# Reading a nanobody interface on an NtrC family response regulator

A methionine on one of the target's helices stands out at this site, because the starting nanobody surrounds it with both framework and loop residues. The target is a DNA-binding NtrC family response regulator from Edaphobacter lichenicola. Nothing here is measured in a lab: the structures are predicted, and each effect is judged by how a model scores the interface.

Target sequence: MENPFETQPSIFVVDDEEEIAKMFAVVLQMNLFNAVPYFDPLAALEAAKISPPDYLLTDVMMPGLNGVELAMAVRAIAPECKMLIFSGQDSSGTMTKIANEQGYDFTLVLKPIHPTKMVELIRGL

Starting nanobody: QVQLQESGGGLVQTGGSLRLSCKASGRTSSIDIMAWSRQAPGKQREFVASIRISTGTTYYSGSVKGRFTVSRDNAKETVYLQMNDLKPEDSAVYYCAAFEFRGRRGGAEVIYYWGRGTQVTVSS

Co-folded model of the target and the binder:
């Protein structure tokens, strides 16, 4: 039997609210994912160029680069990366739907979301 | 550099209570968050609860919210998990974890430590 830590999926958790990104990273780590929190979407993009993650979990509304733009950029360099976009019932959800109409396969996750439900969604992908 | 020791597990009847402890030793001053997870045989490990050491802010999985309480005693460098209204599905090995976040370009490196676990068995 393989050690789960030897095959753990890599996840970037991107949210400019640091406490949120850290909390999701803790929950994911406790569920045996290799989760790394990013508070700046540009830093997450640069990290993905070096070592692409298996999953990108990102909020939409962030300064500089929004989460949909980030997901598009990461998909271009990591075509197998699976994307979960955290959005409210506002323009952030609309941006995700528009991207998906253009052929992206981003999973829209309505906020607020319980982290254990998020883990269930990731495991179902 | 950080060692975690869980204690307080045991056998308890459905509806009963247990209190788990996790004592941290070593270079503990940099720990940001301590957390509990659990793993039943044949199942994936799952998050149970966490506490931010500096503020005492807590977070719970939906399956335990309202029944379990995580707390801290910083003077003893110990975190507790009070488990009430226990059910057979709560039977598992419970693991303590500690997390340090070191700031790095727009994010953080995650450094984590795990305890060896303590068995909780809830009988019908």

Numbering runs sequentially along each chain and follows no antibody scheme. The methionine is target M30, contacted by binder A35, S37, F47, A97, F99 and W114. Nearby, the CDR3 backbone at G106 and A108 hydrogen-bonds to the target backbone at P37, F39 and D40. Each variant is built on the best design so far, which I call the template.

## 1. Y59→V

Binder Y59, in CDR2, lies against target M23, H114 and P115. With valine there, the variant scores above the starting design and becomes the template.

V59 keeps target M23 and P115 but gives up H114. Elsewhere, binder D32 gains a salt bridge to target K22, and binder R45 loses its backbone hydrogen bond to target R123. The smaller side chain may let the nanobody settle a little differently.

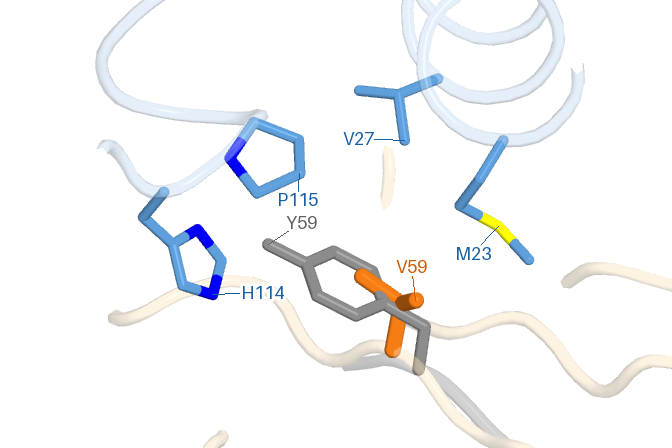
Y59→V beside target M23, V27, H114 and P115, with the old side chain gray, the new one orange and target residues blue. Each close-up shows one of several predicted models, with close polar atoms joined by dashes; only those that persist from model to model count as bonds in the text.

## 2. F99→L/G107→A

In CDR3, F99 rests on target V26, Q29 and M30, while G107 only grazes target P37, Y38 and F39. The pair is strongly disfavored by the calculation and is dropped.

The model finds no reliable binding arrangement, so there are no new contacts to inspect. Either replacement, or their combination, could be responsible.

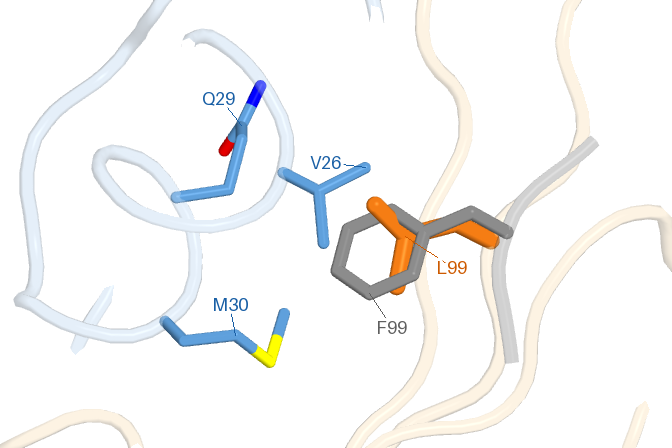
F99→L with target V26, Q29 and M30.

## 3. E109→D

Binder E109 makes no persistent contact with the target. Shortening it to aspartate is predicted to be harmless but brings no gain, so the template keeps glutamate.

D109 also stays clear of the target. With the same charge and no partner, it probably gives the interface little to respond to.

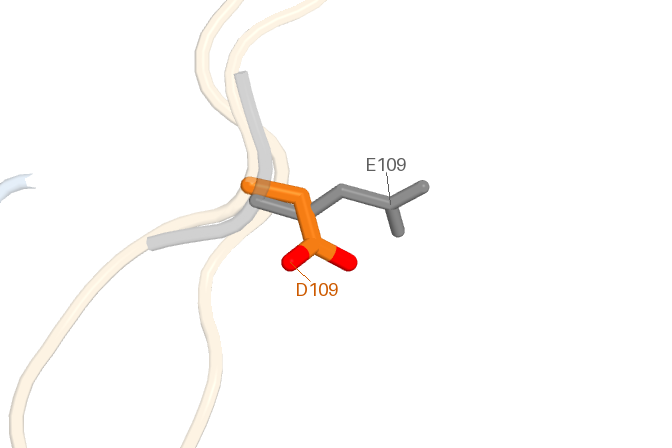
E109→D, with no target residue near enough to draw.

## 4. F99→L/V110→I

Binder F99 covers target V26, Q29 and M30, and binder V110 touches target Q29 and P37. This variant is inferior by the score and is not kept.

I110 adds target A25, but L99 holds only V26. Binder F47 gains a backbone hydrogen bond to target N31, while the salt bridge to target K22 and packing against target E19 and P115 disappear. In this background, those losses may outweigh the extra reach of isoleucine.

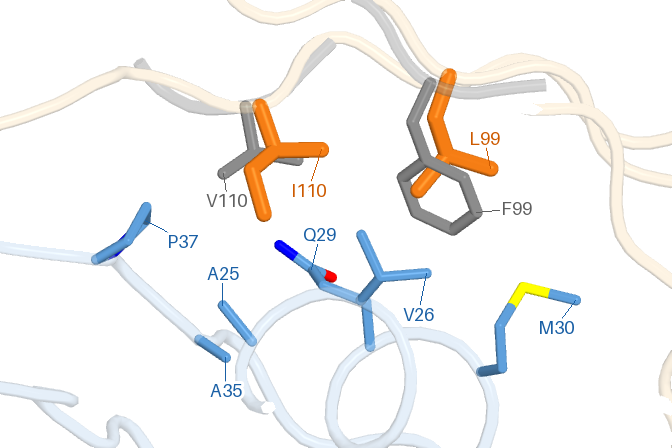
F99→L/V110→I among target A25, V26, Q29, M30 and P37.

## 5. G107→A

Binder G107, which skims target P37, Y38 and F39, is now replaced alone. The variant scores about level with the template, which stays unchanged.

The new methyl group meets target Y38. Binder F47 gains a backbone hydrogen bond to target N31, and binder R52 loses contact with target E19. There appears to be room for alanine, though it brings no net benefit by itself.

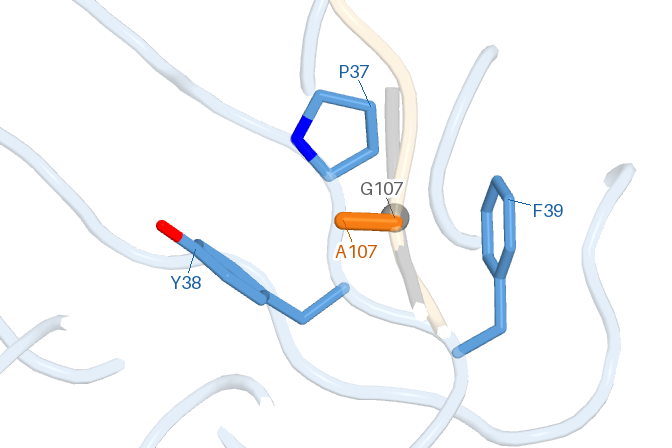
G107→A next to target P37, Y38 and F39.

## 6. V59→A/V110→I

Binder V59 sits against target M23 and P115, and binder V110 against target Q29 and P37. The variant scores far below the template and is discarded.

No dependable complex is predicted. Alanine may be too small to cover the hydrophobic patch at target M23 and P115, although this pair does not isolate that effect.

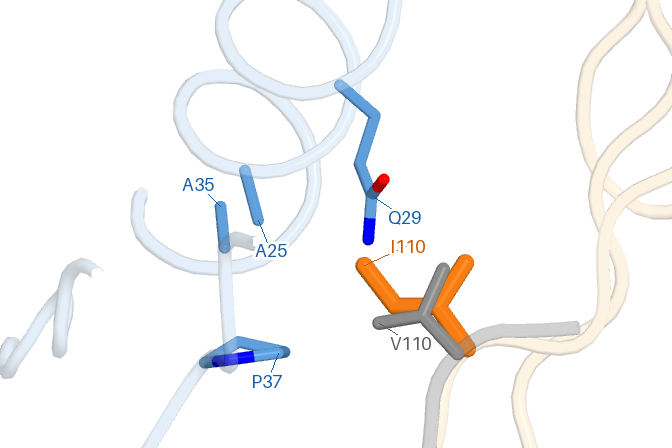
V110→I with target A25, Q29, A35 and P37.

## 7. A35→Y/F101→L

Binder A35 touches target M30, and binder F101 spreads across target K22, V26 and P37. Together the replacements are predicted to be very harmful, and the template stands.

The model cannot place the nanobody with confidence. Tyrosine could crowd the space that receives the methionine, while leucine removes a broad aromatic surface. Either would be a plausible cause.

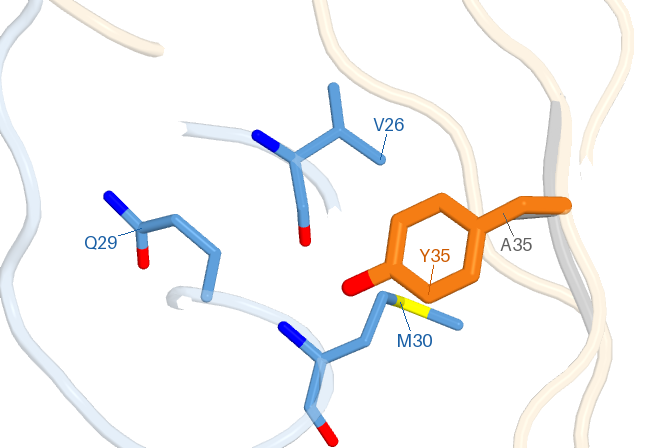
A35→Y overlaid on the template's pose, with target V26, Q29 and M30.

## 8. G107→L

Binder G107 has only glancing contact with target P37, Y38 and F39. Leucine here is far inferior by the score and is not adopted.

No convincing pose emerges, and this time a single replacement is responsible. Since alanine is tolerated, size is the likely problem. A bulky side chain may keep neighboring binder G106 and A108 from pairing with the target backbone.

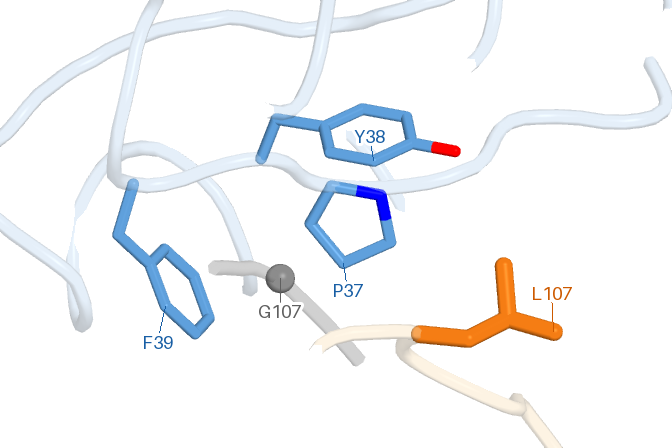
G107→L overlaid on the template's pose, with target P37, Y38 and F39.

## 9. A35→S/Y112→F

Binder A35 contacts target M30, and binder Y112 leans on target Q29. The variant is disfavored by the calculation, so neither replacement carries forward.

S35 only brushes target V26 and M30. F112 still reaches target Q29, but binder V110 no longer does. A polar hydroxyl may be a poor neighbor for the methionine, though removing the tyrosine's hydroxyl could also contribute.

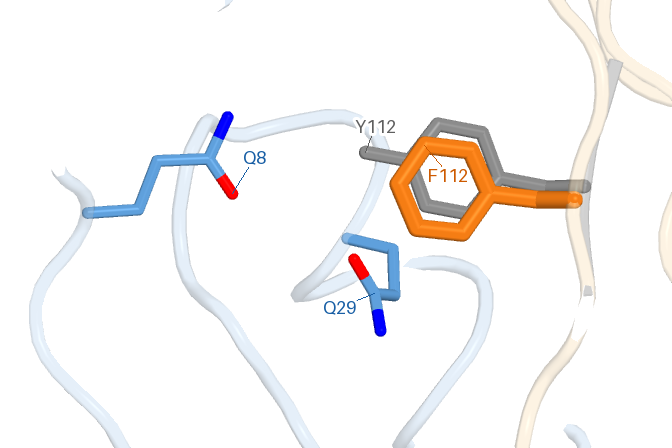
Y112→F near target Q8 and Q29.

## 10. G107→A/V110→I

Binder G107 lightly touches target P37, Y38 and F39, while binder V110 rests on target Q29 and P37. This combination is superior by the score, and both replacements join V59 in the template.

A107 meets target Y38, I110 keeps both of valine's partners, and binder Q44 gains contact with target L32. Since A107 alone changes little in variant 5, isoleucine makes the difference in this background. The extra carbons may fill space along the target strand, but I110 is never tested alone and may depend on the alanine.

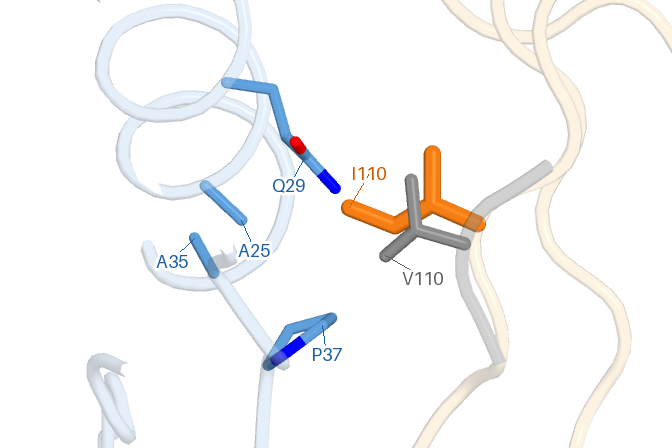
V110→I beside target A25, Q29, A35 and P37.

## 11. V59→Y/A107→P

Binder V59 contacts target M23 and P115, and binder A107 contacts target Y38. The variant scores far below the template and is set aside.

The prediction settles on no trustworthy pose. Tyrosine at 59 is already less favored than valine, yet the starting design docks with it. That makes proline a suspect, as its ring restricts the backbone in the middle of the stretch that pairs with the target.

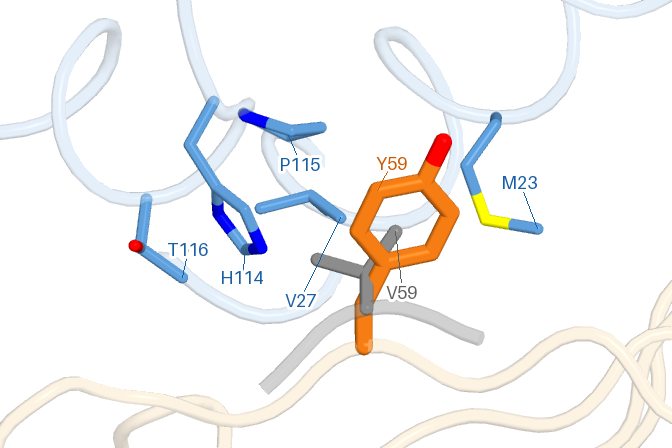
V59→Y with target M23, V27, H114, P115 and T116.

## 12. I51→K/G106→P

Binder I51 has marginal contact with target M23, and binder G106 forms backbone hydrogen bonds with target F39 and D40. The pair is heavily disfavored by the calculation, leaving the template as it is.

Without a reliable pose, only general chemistry can suggest why. Proline has no amide hydrogen to donate and cannot adopt many of glycine's conformations. Lysine, meanwhile, puts a charge at a position that usually faces the nanobody's core.

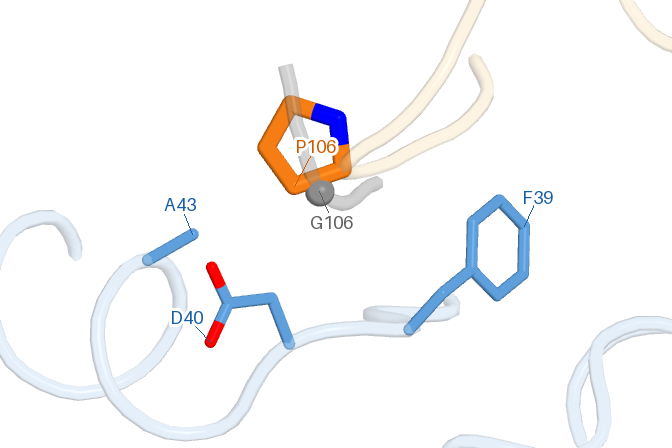
G106→P near target F39, D40 and A43.

## 13. F99→L/Y112→V

In the current template, binder F99 lies on target V26 and M30, while binder Y112 has no lasting target contact. The pair is predicted to be helpful, and both replacements enter the template.

L99 keeps target V26 and M30, and V112 reaches target Q29 and M30. Binder S37 gains a hydrogen bond to the M30 backbone, and binder Q44 trades target L32 for packing and a hydrogen bond with target R123. The salt bridge from binder D32 to target K22 is lost, as is binder I33's contact with target M23.

Two smaller aliphatic side chains may let the nanobody close more snugly around the methionine. L99 also appears in the disfavored variants 2 and 4, so its value probably depends on its neighbors.

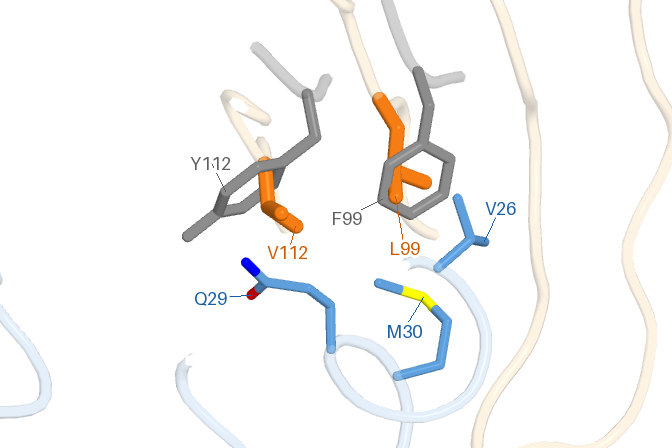
F99→L/Y112→V against target V26, Q29 and M30.

## 14. I33→S/L99→P

Binder I33 touches target V26, and binder L99 touches both V26 and M30. The variant is inferior by the score, by a wide margin, and is dropped.

S33 has no stable target contact, and P99 retains only target V26. The likely cost is lost hydrophobic cover over the target helix, and proline may also distort the base of CDR3.

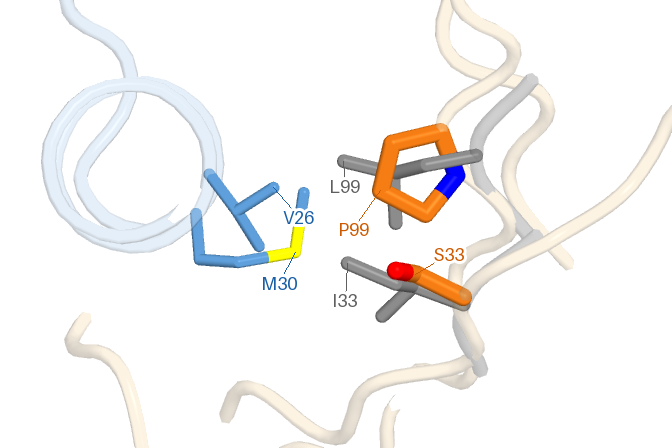
I33→S/L99→P with target V26 and M30.

## 15. L99→F/A107→G

Binder L99, on target V26 and M30, and binder A107, on target Y38, both return to their starting identities. The result scores far below the template, which keeps L99 and A107.

F99 reaches the same partners, but G107 only skims the target. Binder S37 loses its hydrogen bond to target M30, V112 loses its contact with that methionine, and I110 loses target A25. Perhaps the larger ring props the interface open while glycine loosens the loop, but the two effects cannot be separated.

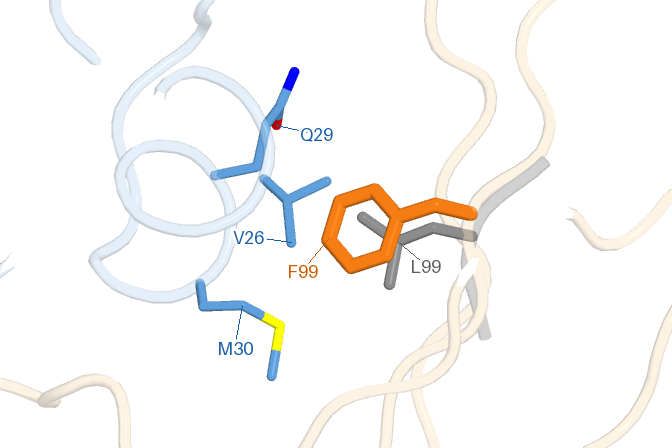
L99→F beside target V26, Q29 and M30.

## 16. F101→Q/A108→F

Binder F101 lies across target K22 and V26. Binder A108 pairs with the backbone of target P37 and touches target F39. Replacing both is predicted to be very harmful, and neither change is kept.

The model offers no confident placement. Glutamine gives up a hydrophobic face on the helix, and phenylalanine may be too large where the two backbones approach closely.

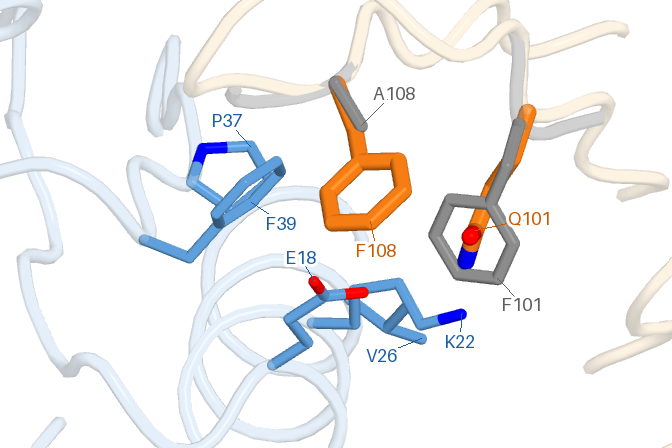
F101→Q/A108→F among target E18, K22, V26, P37 and F39.

## 17. I111→D

Binder I111 has no consistent partner on the target. Aspartate is predicted to be harmless, with no advantage, so the template retains isoleucine.

D111 finds no partner either, although binder V112 loses contact with target M30. Tolerance of such a different side chain suggests that position 111 points away from the interface.

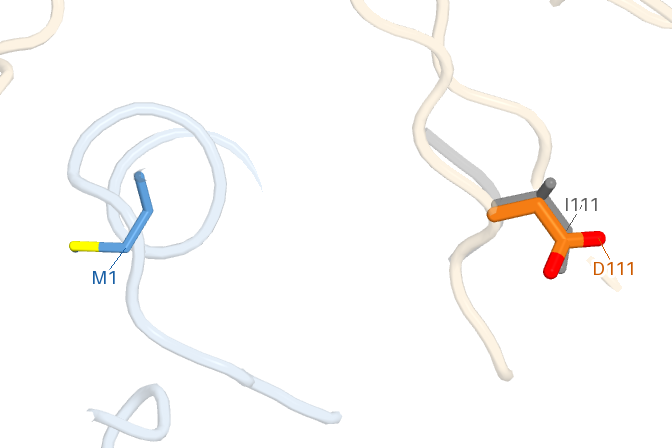
I111→D with target M1.

## 18. F101→Y/E109→H

Binder F101 contacts target K22 and V26, while binder E109 has no regular contact. The variant scores below the template and is not taken forward.

Y101 keeps the same partners and H109 gains none, so the contacts do not explain the decline. The added hydroxyl or the lost negative charge could be involved.

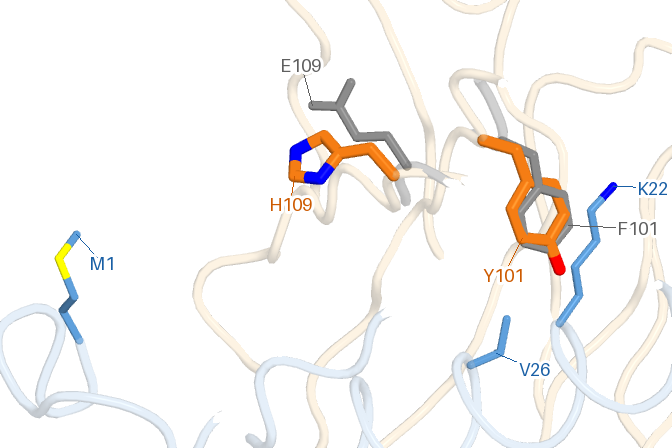
F101→Y/E109→H with target M1, K22 and V26.

## The final design

The best design overall is variant 13, which carries Y59→V/F99→L/G107→A/V110→I/Y112→V. It scores far above the starting nanobody, and its interface is predicted with confidence.

Final sequence: QVQLQESGGGLVQTGGSLRLSCKASGRTSSIDIMAWSRQAPGKQREFVASIRISTGTTVYSGSVKGRFTVSRDNAKETVYLQMNDLKPEDSAVYYCAALEFRGRRGAAEIIVYWGRGTQVTVSS

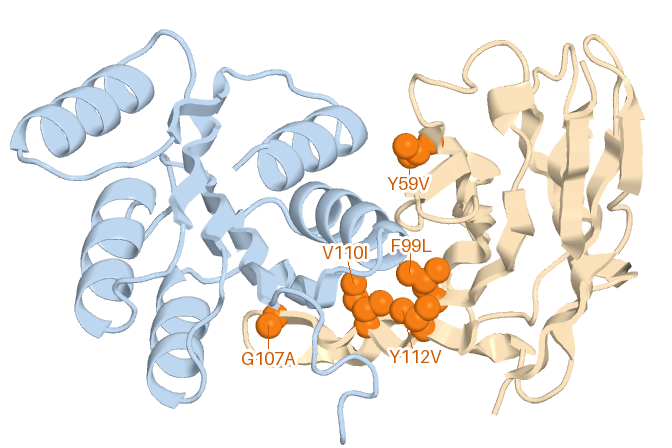
The final complex, with the target pale blue, the binder pale orange and the side chains that differ from the start as orange spheres.

## What this target wants from a binder

The predictions favor a close hydrophobic fit around target V26 and M30. Binder A35, F47, A97, L99, V112 and W114 surround the methionine while S37 hydrogen-bonds to its backbone, and binder I33, L99 and F101 cover V26. Leucine at 99 is favored together with valine at 112, on a template that already has A107 and I110. Every variant that alters I33, A35 or F101 is disfavored, though always alongside a second replacement, so keeping them is the cautious choice.

Along target P37 to D40, the calculation favors backbone pairing through small binder residues: G106, A107 and A108, with I110 packing alongside. Leucine at 107 is strongly disfavored on its own. So are the paired replacements that put proline at 106 or 107, or phenylalanine at 108, which argues against bulk or rigidity in this stretch.

Toward the edges, the modelled framework hydrogen-bonds to target N31, H114 and R123, and binder R52 forms a salt bridge with target E19. Valine is favored over tyrosine at binder position 59, while aspartate at 109 or 111 makes little difference. Overall, the predictions favor modest adjustments of nonpolar side chains, evaluated in combination, that leave room for the target's methionine and preserve the backbone pairing.